Engineer: The target is a DUF2188 domain-containing protein from Bradyrhizobium: MARIQHIVTLHNDEWTVVVNGKHSAPYATQKEAIRAAVDAAHADGKAGHDAQVLVQRENHQFRMEWTYGHDPYPPAG

The starting antibody Fv is: VH: EVQLVESGGGLVQPGGSLRLSCAASGFTSDNGGTHWVRQAPGKGLEWVASIYLILQGTYYADSVKGRFTISADTSKNTAYLQMNSLRAEDTAVYYCARDGENGMDYWGQGTLVTVSS VL: DIQMTQSPSSLSASVGDRVTITCRASQRNIGGNSVAWYQQKPGKAPKLLIYSASNLQSGVPSRFSGSRSGTDFTLTISSLQPEDFATYYCQQALELSRLTFGQGTKVEIK

The predicted pose of the binder on its target:
Amino acid sequence: MARIQHIVTLHNDEWTVVVNGKHSAPYATQKEAIRAAVDAAHADGKAGHDAQVLVQRENHQFRMEWTYGHDPYPPAG
Amino acid sequence: EVQLVESGGGLVQPGGSLRLSCAASGFTSDNGGTHWVRQAPGKGLEWVASIYLILQGTYYADSVKGRFTISADTSKNTAYLQMNSLRAEDTAVYYCARDGENGMDYWGQGTLVTVSS
Amino acid sequence: DIQMTQSPSSLSASVGDRVTITCRASQRNIGGNSVAWYQQKPGKAPKLLIYSASNLQSGVPSRFSGSRSGTDFTLTISSLQPEDFATYYCQQALELSRLTFGQGTKVEIK
């Protein structure tokens, strides 16, 4: 079991998801990157990992967006 | 009382190496990045490298890729810039800067690197 | 890569003048307002003045303001004071992988 953070960042003018220092292929929008990060974090959580999604804010800051076992999947409906 | 103190600057020949240190104290959070920014005599600010511990990511300006390496030792609250294959164009004051809540709020006073025969 | 083109490179002004400095981003889609402005005096490290294009950093006098119009970012000093003679830099900080500075604007006393 390990903590796995999926971090949505802007990289080369494109939204990507960073896991363990590696950038994903780009997404057209932040919303799409967030959904991809949540899907992947959910799979990691199901596999027994402590999985989280964080999102870049302005000024090099990050916010917690989604945590496995705390937030609903798929987002509440 | 947040402080950043750079050290390790000096005179070095072309092709040589130096390691700069940036010791930080008084910080309560590690969410932002640590950055090296240089300023050649009479010139403007040039971003050199960044390390973001939260991302486990390092990033470099094109002018230094392959020659410089940024790293950190969290147990010492210190970032490093390893500079190899130094050239005259690398002569500058090197500032360490660190993100605060709003941007690069914290800066050291700089350390001078002179690359000359 | 986002380039920041700053103008003018230098200017002379009198105490009390309104001073405007412009920074243009090379890309239309830089996203957000992640442009900062820094003041640097000779022999000193830069100091953050404005973040997110228009927000005043704590402790910075209200005569400083920032604005955005498209890819143009503007720093304004409404009434220049003796302590404002310095070099000013804009910075693009939207991309974590590259922090691009403008070339600077030196503000000198006339």

Where is the site?

Analyst: Mainly on the target's strands, around Ile7 to Val18 and Leu54 to Arg63, and their connecting loops. Binder residues carry HC or LC for heavy or light chain, numbered sequentially along each; unmarked residues are the target's. All structures and binding outcomes here are computed, and none is measured.

Engineer: The first candidate has serine in place of LC Ala93 and aspartate in place of LC Glu95. Does it bind better or worse?

Analyst: Neither; predicted binding is about the same. The serine adds a hydrogen bond to the Glu58 backbone, and the shorter aspartate keeps the backbone bonds to Asn12 and Asp13. Other contacts come and go, and the starting design remains the current lead.

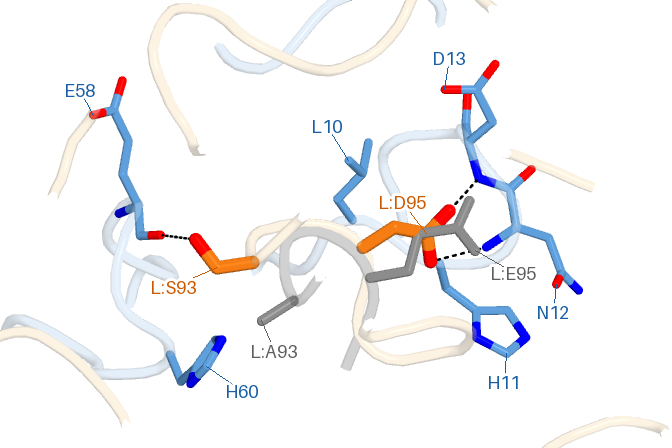
Aspartate in place of LC Glu95 and serine in place of LC Ala93 near His11, Asn12, Asp13 and Glu58, with old side chains gray, new ones orange and target residues blue. In every panel, a dashed line is a polar contact in that particular model; some don't hold up in repeat predictions, and the text doesn't count them.

Engineer: Does that aspartate, paired instead with lysine in place of LC Gly32, weaken the interaction?

Analyst: No, the modelled interaction tightens, and both changes stay. LC Asp95 now rests against Leu10 and His11. The lysine makes no consistent contact, so its share is unclear.

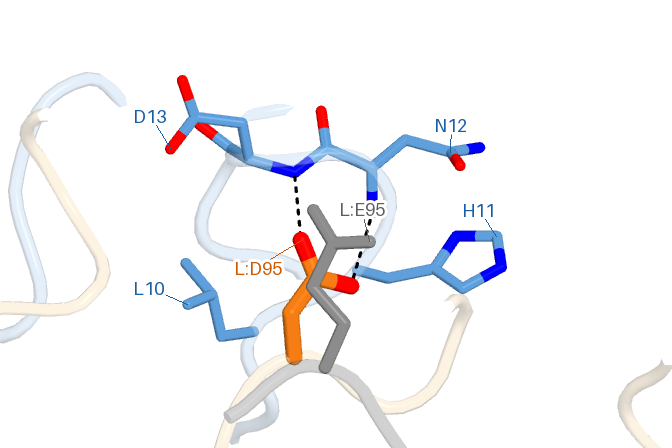
Aspartate in place of LC Glu95, beside Leu10, His11, Asn12 and Asp13.

Engineer: What happens with asparagine in place of both HC Gly32 and LC Tyr51?

Analyst: Predicted binding increases, making this the current lead. Framework residue LC Asn51 meets Asn59, where the tyrosine had no steady partner, while HC Asn32 only grazes Gln61. A better polar fit is plausible, though neither change is isolated.

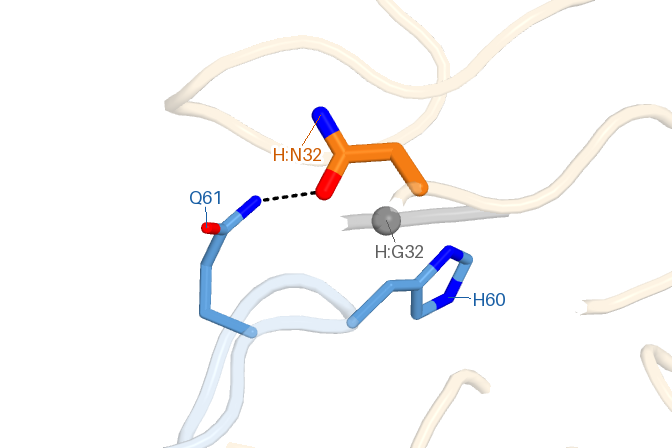
Asparagine in place of HC Gly32, near His60 and Gln61.

Engineer: Should I order leucine in place of both HC Ile54 and HC Asp99, with proline in place of LC Leu99?

Analyst: Expected binding is far worse. HC Leu54 extends its contact from Phe62 to Ile7 and Leu54, but HC Leu99 cannot make the aspartate's hydrogen bond to His60, and the proline loses touch with that ring. The losses around His60 probably outweigh the added packing.

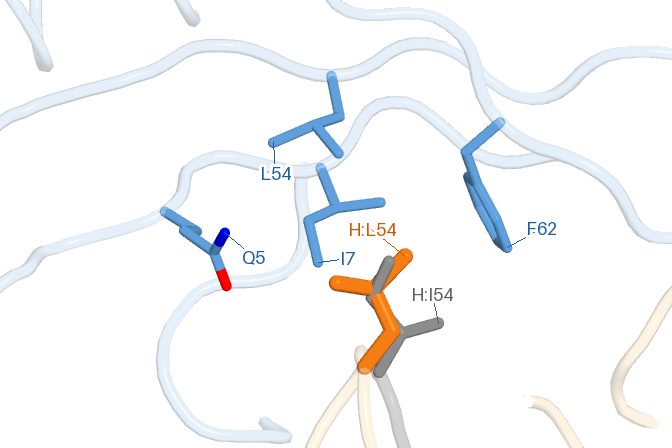
Leucine in place of HC Ile54, with Ile7, Leu54 and Phe62.

Engineer: Do methionine in place of HC Leu55 and tyrosine in place of LC Arg98 weaken binding?

Analyst: Yes, in the prediction. The flexible methionine keeps Ile7 and Phe62 but trades Val18 for Thr9. The tyrosine gives up the arginine's hydrogen bond to Asn12 and finds no replacement. Either could be responsible.

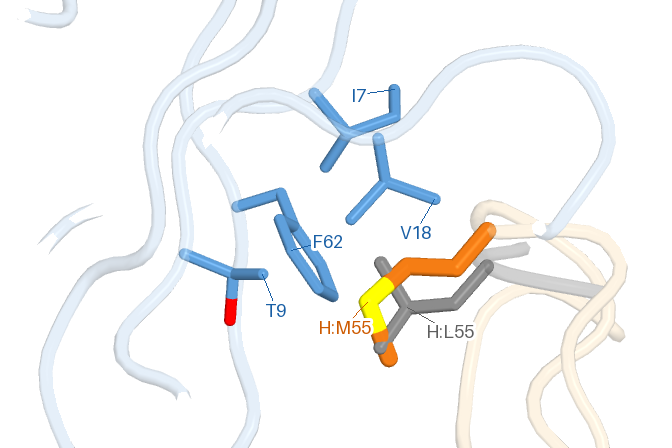
Methionine in place of HC Leu55, among Ile7, Thr9, Val18 and Phe62.

Engineer: Suppose I introduce leucine in place of HC Gly100 and glutamine in place of HC Glu101.

Analyst: Computed binding falls sharply, with no reliable binding arrangement. The glycine's backbone bonds to Gln61, whereas the glutamate only brushes the target. Perhaps this loop needs glycine's small size or flexibility.

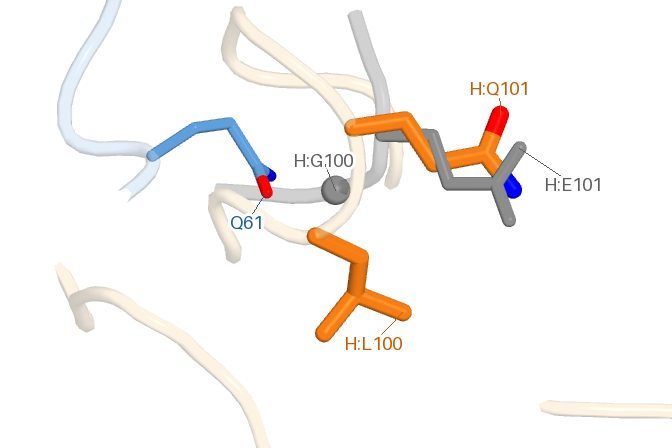
Leucine in place of HC Gly100 and glutamine in place of HC Glu101, near Gln61.

Engineer: Is phenylalanine in place of HC Tyr59, with proline in place of LC Leu99, better or worse?

Analyst: Far worse, as modelled. Lacking the hydroxyl, HC Phe59 keeps His11 but loses His23, hydrogen bond included. Proline again largely abandons His60 and may also distort its loop. That repeat makes it suspect, without clearing the phenylalanine.

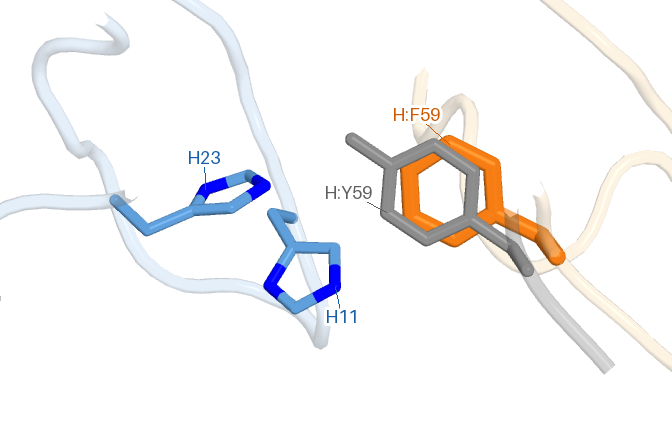
Phenylalanine in place of HC Tyr59, with His11 and His23.

Engineer: Do isoleucine in place of LC Leu96 and phenylalanine in place of LC Leu99 loosen the interaction?

Analyst: No, it is predicted to tighten, and this becomes the current lead. LC Ile96 leaves His60 and Phe62 for His11, keeps Gln56 and forms a backbone-to-backbone bond with Leu10. LC Phe99 maintains the His60 contact, where an aromatic face may suit the histidine ring.

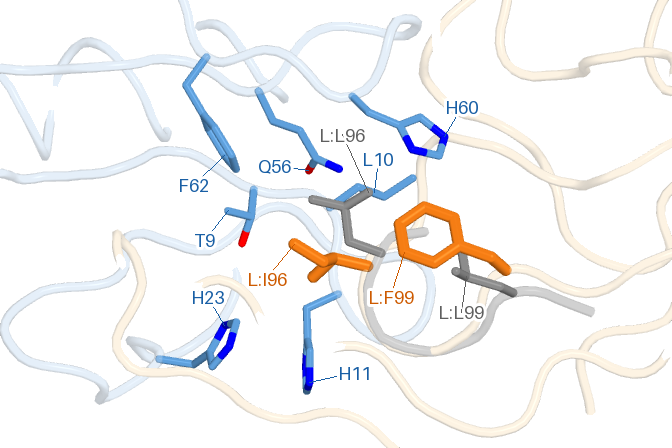
Isoleucine in place of LC Leu96 and phenylalanine in place of LC Leu99, with Leu10, His11, Gln56 and His60.

Engineer: What follows from isoleucine in place of HC Leu55, leucine in place of LC Asn33 and tyrosine in place of LC Leu94?

Analyst: Expected binding rises, and all three join the current lead. LC Tyr94 keeps Leu10, Trp15, Glu58 and the backbone bond to Gln56, and its broad ring also reaches Arg57. HC Ile55 retains only Ile7 and Val18, while LC Leu33 loses Glu58. Elsewhere, HC Tyr59 switches its hydrogen bond from His23 to His11, and HC Asp99 adds one to Gln61. The gain belongs to the set.

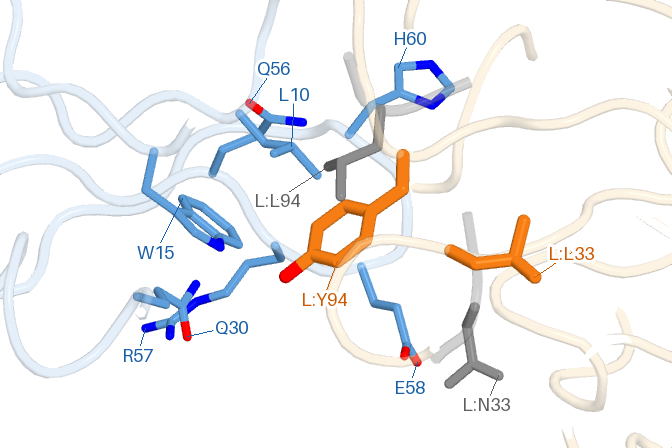
Tyrosine in place of LC Leu94 and leucine in place of LC Asn33, with Leu10, Trp15, Arg57 and Glu58.

Engineer: Would asparagine in place of LC Ser34 and isoleucine in place of LC Asp95 bind better or worse?

Analyst: Predicted binding is much worse. The asparagine gains a hydrogen bond to Glu58, but isoleucine cannot reproduce the aspartate's bonds to the Asn12 and Asp13 backbone. A salt bridge that LC Lys32 makes with Asp13 in the current lead also disappears. That loop seems to favor a carboxylate here, despite its own negative charge.

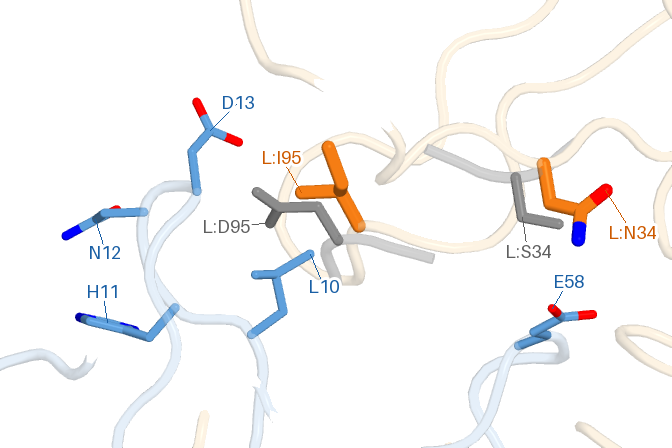
Isoleucine in place of LC Asp95 and asparagine in place of LC Ser34, with Leu10, Asn12, Asp13 and Glu58.

Engineer: Do serine in place of HC Asn32 and tryptophan in place of LC Ile96 weaken things?

Analyst: Yes, greatly, in the model. The serine bonds to Gln61, and the tryptophan spreads over Trp15, Gln56 to Glu58 and His60. However, it forfeits Thr9, His11 and the Leu10 backbone bond, and the LC Lys32 salt bridge goes too. Its bulk probably displaces a better arrangement.

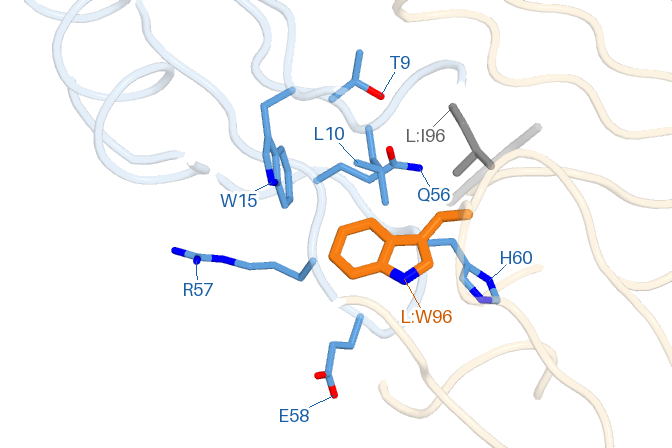
Tryptophan in place of LC Ile96, with Thr9, Leu10, Trp15 and His60.

Engineer: What if I introduce phenylalanine in place of HC Asn31 and glycine in place of LC Lys32?

Analyst: Computed binding decreases. The phenylalanine finds no stable partner where asparagine skimmed Leu54 and Phe62. Glycine surrenders the lysine's packing against Leu10 and its salt bridge and hydrogen bond to Asp13, which is the likelier cost.

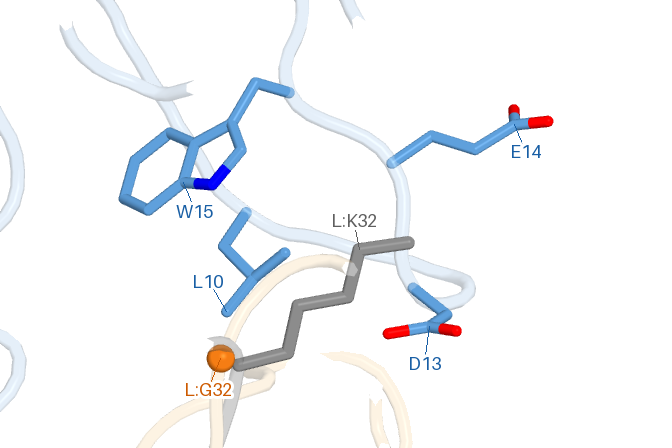
Glycine in place of LC Lys32, near Leu10 and Asp13.

Engineer: Is tyrosine in place of HC Glu101, with glutamine in place of LC Phe99, worth ordering?

Analyst: Predicted binding is far worse, and no convincing complex emerges. In the current lead, the HC Glu101 backbone bonds to Asn59 and LC Phe99 lies against His60. Both changes could disturb that turn, but there are no dependable new contacts to explain how.

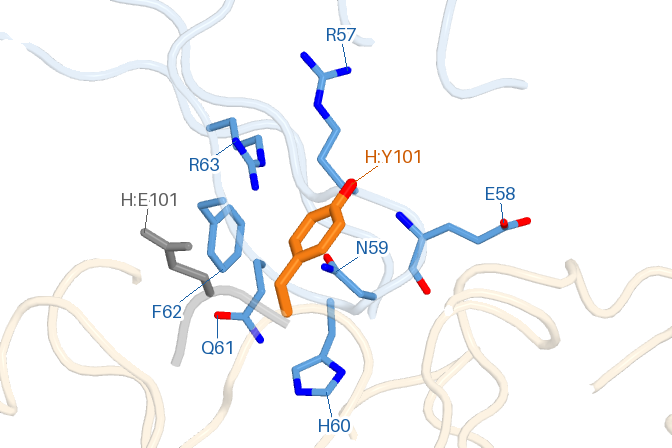
Tyrosine in place of HC Glu101, overlaid on the current lead's pose beside Asn59, His60 and Gln61.

Engineer: Does glutamate in place of both HC Asp99 and HC Asn102 weaken the interaction?

Analyst: Yes, the expected loss is large. HC Glu99 still bonds to His60 but loses Gln61, and HC Glu102, like the asparagine, hardly reaches the target. The longer side chain may fit poorly, or the extra charge may be unwelcome.

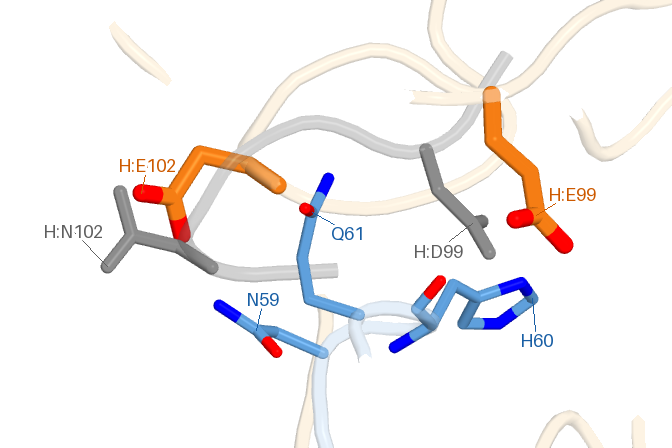
Glutamate in place of HC Asp99 and HC Asn102, with Asn59, His60 and Gln61.

Engineer: And what happens with tryptophan in place of HC Ile55 and histidine in place of LC Asp95?

Analyst: Modelled binding drops steeply, leaving no trustworthy pose. Tryptophan may be too large for the isoleucine's spot on Ile7 and Val18, and histidine removes the carboxylate that bonds to Asn12 and Asp13.

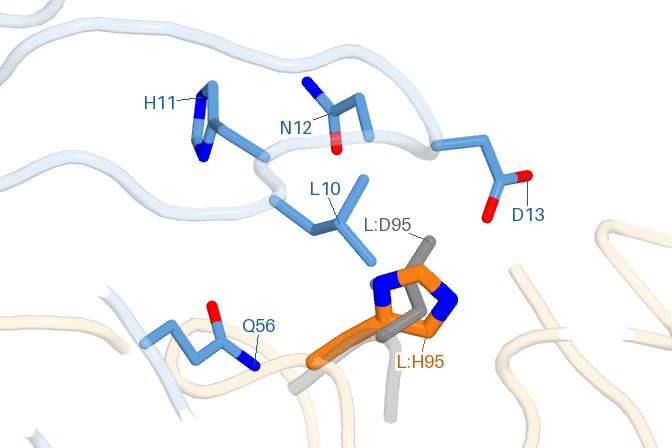
Histidine in place of LC Asp95, near His11, Asn12 and Asp13.

Engineer: Which design comes out best overall?

Analyst: The ninth candidate, with a confidently modelled interface and far better predicted binding than the start. It carries HC Asn32 and Ile55, plus LC Lys32, Leu33, Asn51, Tyr94, Asp95, Ile96 and Phe99.

Its sequence is: VH: EVQLVESGGGLVQPGGSLRLSCAASGFTSDNNGTHWVRQAPGKGLEWVASIYLIIQGTYYADSVKGRFTISADTSKNTAYLQMNSLRAEDTAVYYCARDGENGMDYWGQGTLVTVSS VL: DIQMTQSPSSLSASVGDRVTITCRASQRNIGKLSVAWYQQKPGKAPKLLINSASNLQSGVPSRFSGSRSGTDFTLTISSLQPEDFATYYCQQAYDISRFTFGQGTKVEIK

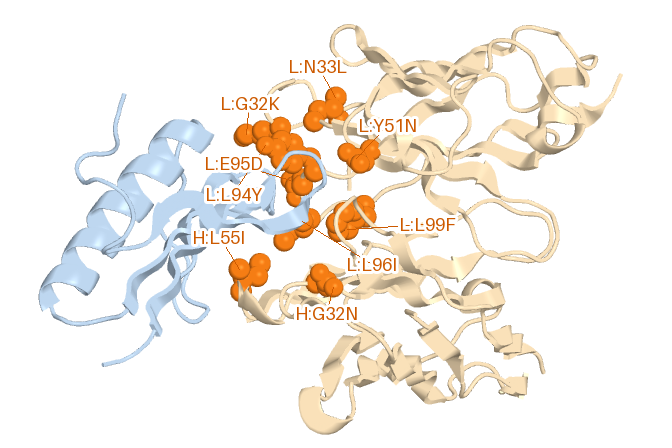
The final complex, with the target pale blue, the binder pale orange and side chains that differ from the start as orange spheres.

Engineer: So what does this target want from a binder?

Analyst: The predictions favor branched hydrophobic residues at HC 54 and 55 over Ile7, Val18 and Phe62, with HC Tyr59 bonding to His11. At His60 and Gln61, they favor the short carboxylate of HC Asp99, with phenylalanine or leucine at LC 99 against the histidine.

Around Leu10 to Trp15, they favor LC Tyr94's broad ring, an acid at LC 95 for backbone bonds and a compact LC Ile96, with positive LC Lys32 and Arg98 beside Asp13.

They disfavor candidates with proline or glutamine at LC 99, tryptophan at HC 55 or LC 96, no acid at LC 95, or replacements at HC 99 to 102. Because those changes come in combinations, blame at any one position is an inference. Extra contacts alone do not ensure better predicted binding, especially when existing hydrogen bonds are lost.